# Reading an antibody interface on a Halanaerobium protein

The target is a putative Se/S carrier protein-like domain-containing protein from Halanaerobium, possibly just one domain of it. Its site combines a helical face with nearby strands and loops.

Target sequence: METYNLIFTFYSTHLALEFENVLKANQIDVNIIPVPRQISSSCGLSGKIKLQDLEQVKKLAAENKIEYEDIYQVKDQDFKKISN

Starting antibody Fv: VH: QVQLVQSGAEVKKPGSSVKVSCKASGGTFNKLIISWVRQAPGQGLEYLGYIVVKHGITNYNEKFKGRVTITADKSTSTAYMELSSLRSEDTAVYYCARINVSPPEKGGGMDVWGQGTMVTVSS VL: DVVMTQSPLSLPVTLGQPASISCRSSQSLVRAKGNTYLNWFQQRPGQSPRRLIYKASNRDSGVPDRFSGSGSGTDFTLKISRVEAEDVGVYYCMQLLRVPYTFGQGTKLEIK

The helical face carries T13, H14, L17 and E20. Nonpolar I32, I33, P34 and L45 lie on strands, while loops supply Y11, S12, S42 to G44, N64 and E67.

Antibody residues take the prefix H: (heavy) or L: (light) and are numbered sequentially along each chain; target residues have no prefix. Each trial alters the best design so far, called the incumbent. All structures and rankings here come from computation, with no affinity ever measured.

## Trial 1

Q: What follows from Y to G at position L:101, in CDR-L3?

A: Computed binding is about level, and the start remains the incumbent. The tyrosine only grazes T13 and C43, and glycine makes no lasting contact. L:Y37 shifts from Y11 to H14, and H:Y50 loses its hydrogen bond to the G44 backbone. On balance, the ring seems to contribute little.

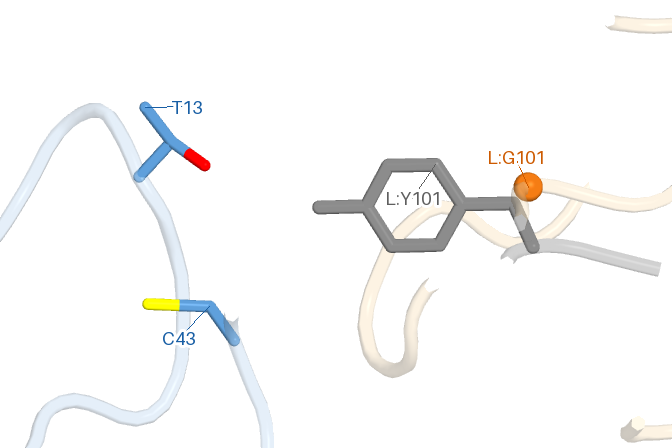
Y to G at position L:101 near T13 and C43, with the old side chain gray, the new residue orange and target residues blue. Here and below, any dashes link polar atoms that lie close in one sampled model; the description keeps to bonds found in a majority of the models.

## Trial 2

Q: How does A to G at position L:32, in CDR-L1, fare?

A: It ranks better and becomes the incumbent. Both residues merely brush Y11 and E67, so contacts do not explain the gain. Glycine's greater backbone freedom may help the loop settle.

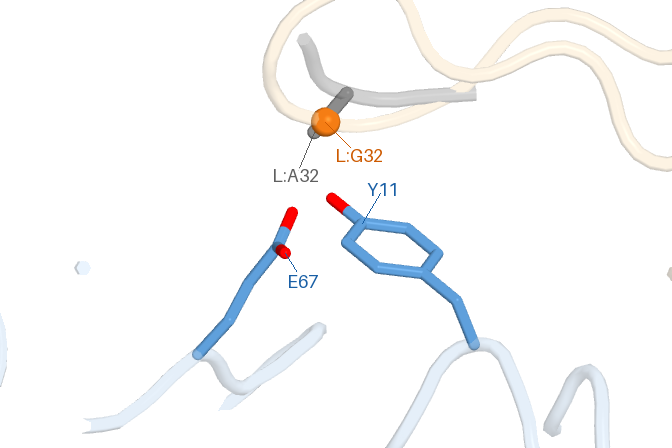
A to G at position L:32, beside target Y11 and E67.

## Trial 3

Q: What about V to A at position H:52, in CDR-H2, with R to K at position L:98, in CDR-L3?

A: Computed binding goes up, and both substitutions carry forward. Alanine keeps valine's contact with L45 but no longer reaches L17, while H:H55 gains packing against E20. Arginine lies against S42 and hydrogen bonds to S40 and the S41 backbone; lysine only skims S42. These mostly lost contacts do not account for the gain, and neither substitution is tested alone.

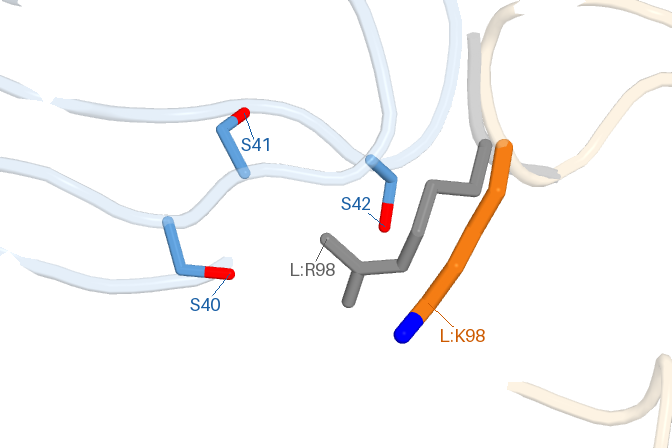
R to K at position L:98, with target S40, S41 and S42.

## Trial 4

Q: How does CDR-L3 take L to Y at position L:97 together with Y to L at position L:101?

A: The pair ranks far worse and is dropped. L:L97 rests against Y11, whereas tyrosine there only grazes S42. Position L:101 loses its faint contacts, and L:Y37 leaves S12, though L:R31 gains a salt bridge to E69. Poorer packing around Y11 and S12 is a plausible cause.

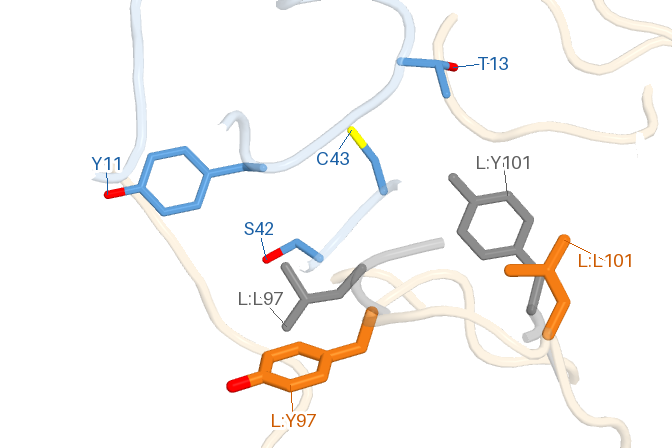
L to Y at position L:97 and Y to L at position L:101, with target Y11, T13, S42 and C43.

## Trial 5

Q: What comes of I to F at position H:57, in CDR-H2, plus G to D at position H:107, in CDR-H3?

A: Computed binding goes down sharply, so the incumbent stays. H:I57 nestles among I32, I33, P34 and L45, and H:G107 lightly meets H14. The variant cannot be placed reliably on the target, leaving its contacts unknown. Either a rigid ring or an added charge might be hard to accommodate.

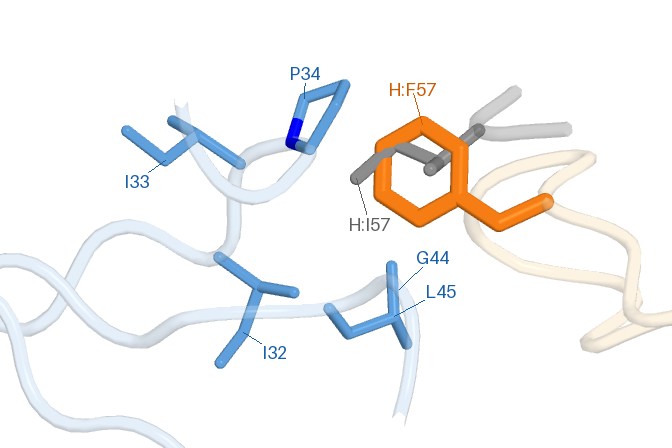
I to F at position H:57, with target I32, I33, P34, G44 and L45.

## Trial 6

Q: Where does K to Y at position L:33, in CDR-L1, with L to H at position L:96, in CDR-L3, rank?

A: It ranks worse and is set aside. Lysine's hydrogen bond to N64 gives way to glancing tyrosine contacts with A61, N64 and E67. At L:96, leucine brushes Y11 and S12, and histidine only S12. The missing bond may matter, but the two effects cannot be separated.

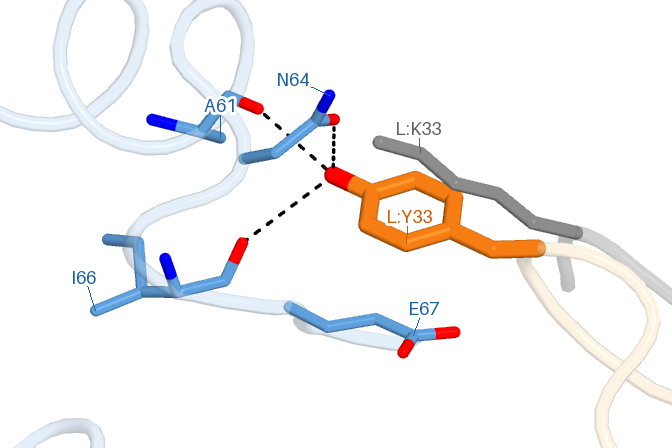
K to Y at position L:33, near target A61, N64, I66 and E67.

## Trial 7

Q: What happens with G to S at position H:108, in CDR-H3, and G to A at position L:32?

A: The pair is expected to reduce affinity greatly, and neither is kept. Serine leans on H14 but lacks glycine's backbone hydrogen bond to it, while the restored alanine grazes only E67. L:R31 and L:K33 gain packing on E67 and N64, respectively, but CDR-H2 loses its G44 bond and some packing on L45 and E20. Trial 2 suggests that the alanine bears part of the cost.

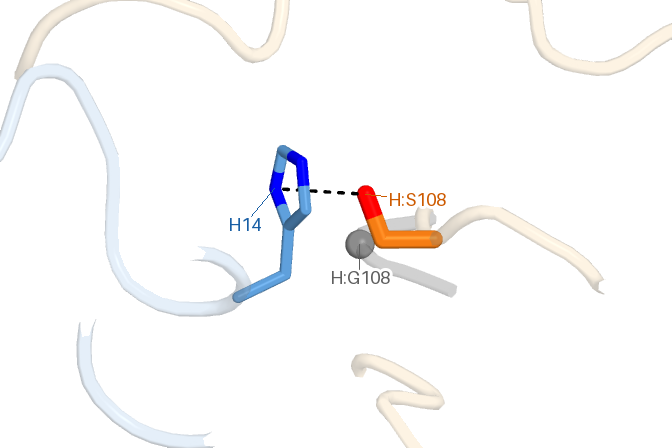
G to S at position H:108 beside target H14, with the old binder overlaid on the new pose.

## Trial 8

Q: How do N to M at position H:100, in CDR-H3, and Y to E at position L:37, in CDR-L1, fare together?

A: They rank far worse, and the incumbent holds. Either residue at H:100 scarcely reaches H14. Glutamate gives up tyrosine's packing on Y11 and S12 for a faint H14 contact, and H:H55 loses its packing on E20. New contacts appear, H:P104 with E18 and L:R31 with L15 and E67, the last a salt bridge. They may be poor compensation for an aromatic surface beside Y11.

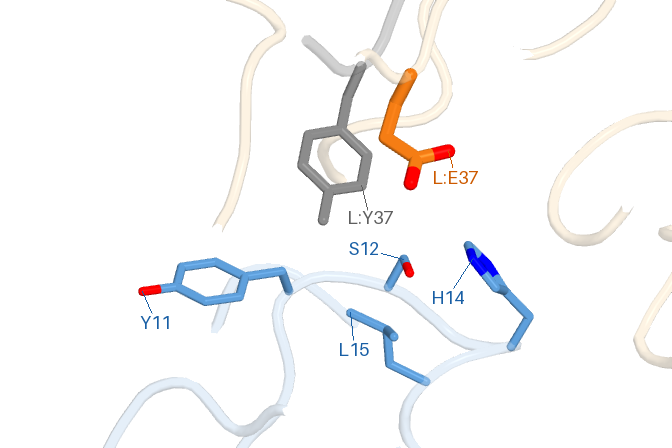
Y to E at position L:37, with target Y11, S12, H14 and L15.

## Trial 9

Q: What if CDR-H2 receives K to Y at position H:54 and H to F at position H:55?

A: Computed binding goes down steeply, and both are discarded. In the incumbent, lysine forms a salt bridge with E20, although it sits near the positive K24. Histidine hydrogen bonds to E20 and lies against it and I32. The variant yields no trustworthy arrangement, but its chemistry suggests a cost: tyrosine lacks the charge, and phenylalanine's ring cannot supply the hydrogen bond.

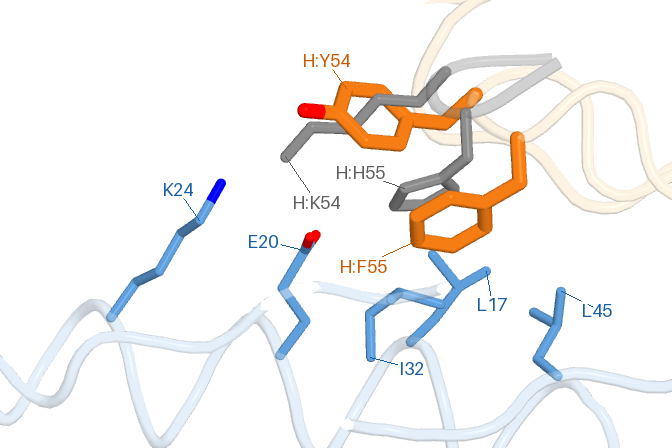
K to Y at position H:54 and H to F at position H:55, with target L17, E20, K24, I32 and L45.

## Trial 10

Q: And K to Y at position H:54 paired with Y to N at position L:101?

A: This ranks worse than the incumbent and is not retained. Neither new residue holds a target contact, so the E20 salt bridge disappears, and H:G108 also loses its bond to H14. Gains by H:Y50 on L45, H:V101 on E18 and L:K33 at the A61 backbone apparently fall short of offsetting this.

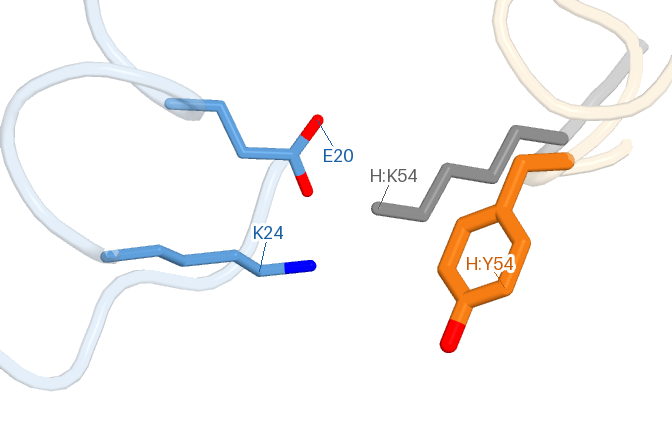
K to Y at position H:54, near target E20 and K24.

## Trial 11

Q: What does L to I at position L:97 do alone?

A: It is expected to reduce affinity, so leucine stays. Isoleucine gains a hydrogen bond from its backbone to S42 but leaves Y11, and L:Y37 comes away from S12. The same two losses accompany tyrosine in trial 4, suggesting that leucine's particular shape suits this spot.

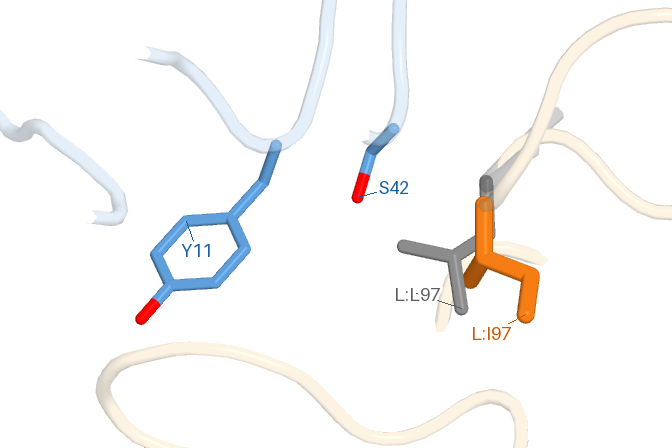
L to I at position L:97, with target Y11 and S42.

## Trial 12

Q: What results from G to A at position H:107 with K to N at position L:33?

A: The variant ranks far worse, leaving the incumbent in place. Alanine presses more closely on H14 than glycine does. Asparagine trades the N64 bond for one to E67 and sits against Y11 and E67. However, H:G108 loses its H14 bond and L:Y37 its S12 contact, so the new contacts may come at their neighbours' expense.

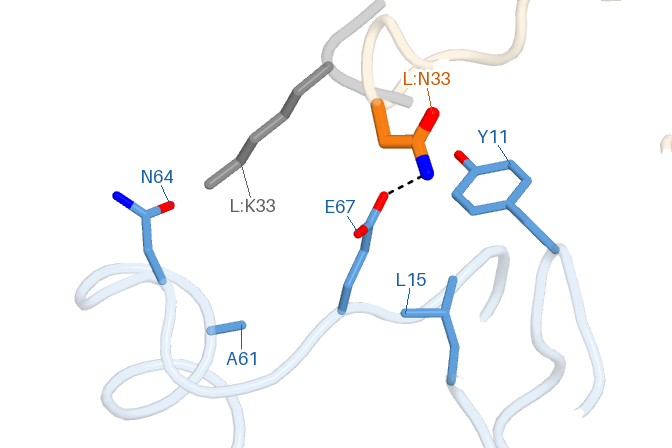
K to N at position L:33, with target Y11, L15, A61, N64 and E67.

## Trial 13

Q: How does G to A at position H:108 fare by itself?

A: Computed binding goes down, and glycine is retained. The backbone hydrogen bond to H14 is replaced by marginal contacts with S12 and H14. The serine variant in trial 7 also lacks this bond, so even a small side chain probably disturbs the backbone's approach.

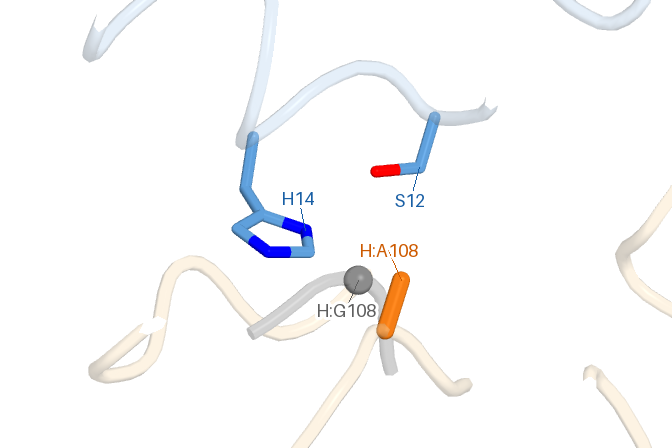
G to A at position H:108, beside target S12 and H14.

## Trial 14

Q: What about K to L at position L:98 and V to I at position L:99, both in CDR-L3?

A: The pair is expected to enhance affinity and becomes the incumbent. Leucine settles against S42, which lysine hardly reaches. Isoleucine preserves valine's backbone-to-backbone hydrogen bond with S42 and its packing on C43. Fuller nonpolar coverage of this loop may explain the gain, though the credit belongs to the pair.

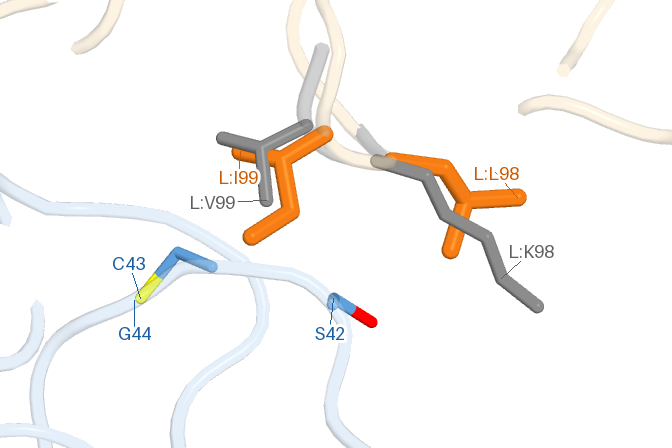
K to L at position L:98 and V to I at position L:99, with target S42, C43 and G44.

## Trial 15

Q: What follows from V to P at position H:53, in CDR-H2, and V to I at position H:101, in CDR-H3?

A: Computed binding goes down by a wide margin, and neither carries forward. Position H:53 has no persistent target contact before or after. At H:101, packing moves from H14 and L17 to L17 and E18, while H:P104 picks up L15, K65 and I66. H:A52 loses L45 and H:G108 its H14 bond, suggesting that both loops shift unfavorably.

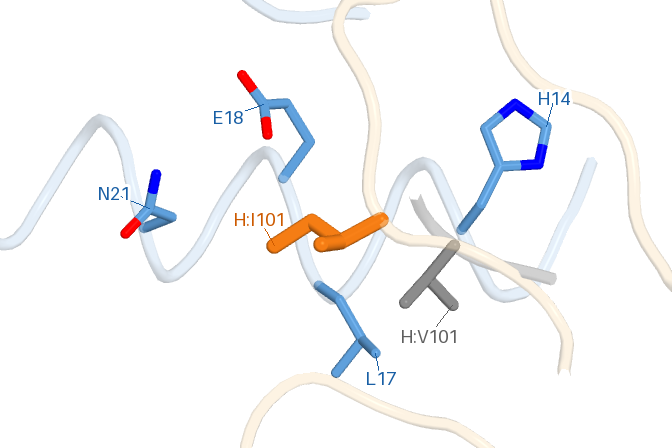
V to I at position H:101, with target H14, L17, E18 and N21.

## The resulting design

The best design is that of trial 14: VH: QVQLVQSGAEVKKPGSSVKVSCKASGGTFNKLIISWVRQAPGQGLEYLGYIAVKHGITNYNEKFKGRVTITADKSTSTAYMELSSLRSEDTAVYYCARINVSPPEKGGGMDVWGQGTMVTVSS VL: DVVMTQSPLSLPVTLGQPASISCRSSQSLVRGKGNTYLNWFQQRPGQSPRRLIYKASNRDSGVPDRFSGSGSGTDFTLKISRVEAEDVGVYYCMQLLLIPYTFGQGTKLEIK

It differs from the start by V to A at position H:52, A to G at position L:32, R to L at position L:98 and V to I at position L:99. It ranks far better than the start, with moderate confidence in its predicted interface.

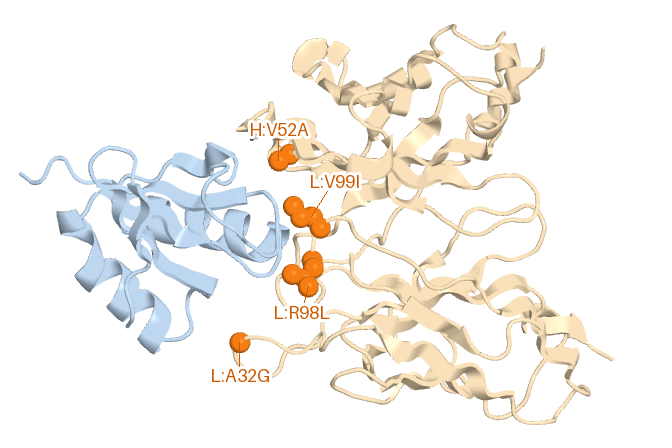
The whole final complex, with the target pale blue, the binder pale orange and side chains that differ from the start as orange spheres.

## What the predictions favor

On the heavy chain, the predictions favor aliphatic side chains over the helix and strands: H:I33 on T13 and L17, H:V101 on H14 and L17, a small H:A52 on L45, and H:I57 on the nonpolar strand patch. H:Y50 covers T13 and bonds to the G44 backbone. Target E20 appears to want a positive charge and a hydrogen bond donor, supplied by H:K54 and H:H55, while H14 is best met by the backbone of H:G108.

On the light chain, the favored design surrounds Y11 with L:R31, aromatic L:Y37 and L:L97, keeps glycine at L:32 and offers L:K33 to N64. Aliphatic L:L98 and L:I99 cover S42 and C43.

Single substitutions support L:G32, L:L97 and H:G108 most directly; the other preferences rest on paired substitutions or modelled contacts alone. The predictions advise against adding side chains at H:107 and H:108, stripping E20 of its partners, placing a ring at H:57 or L:97, or trading away the packing on Y11 and S12 for new contacts elsewhere.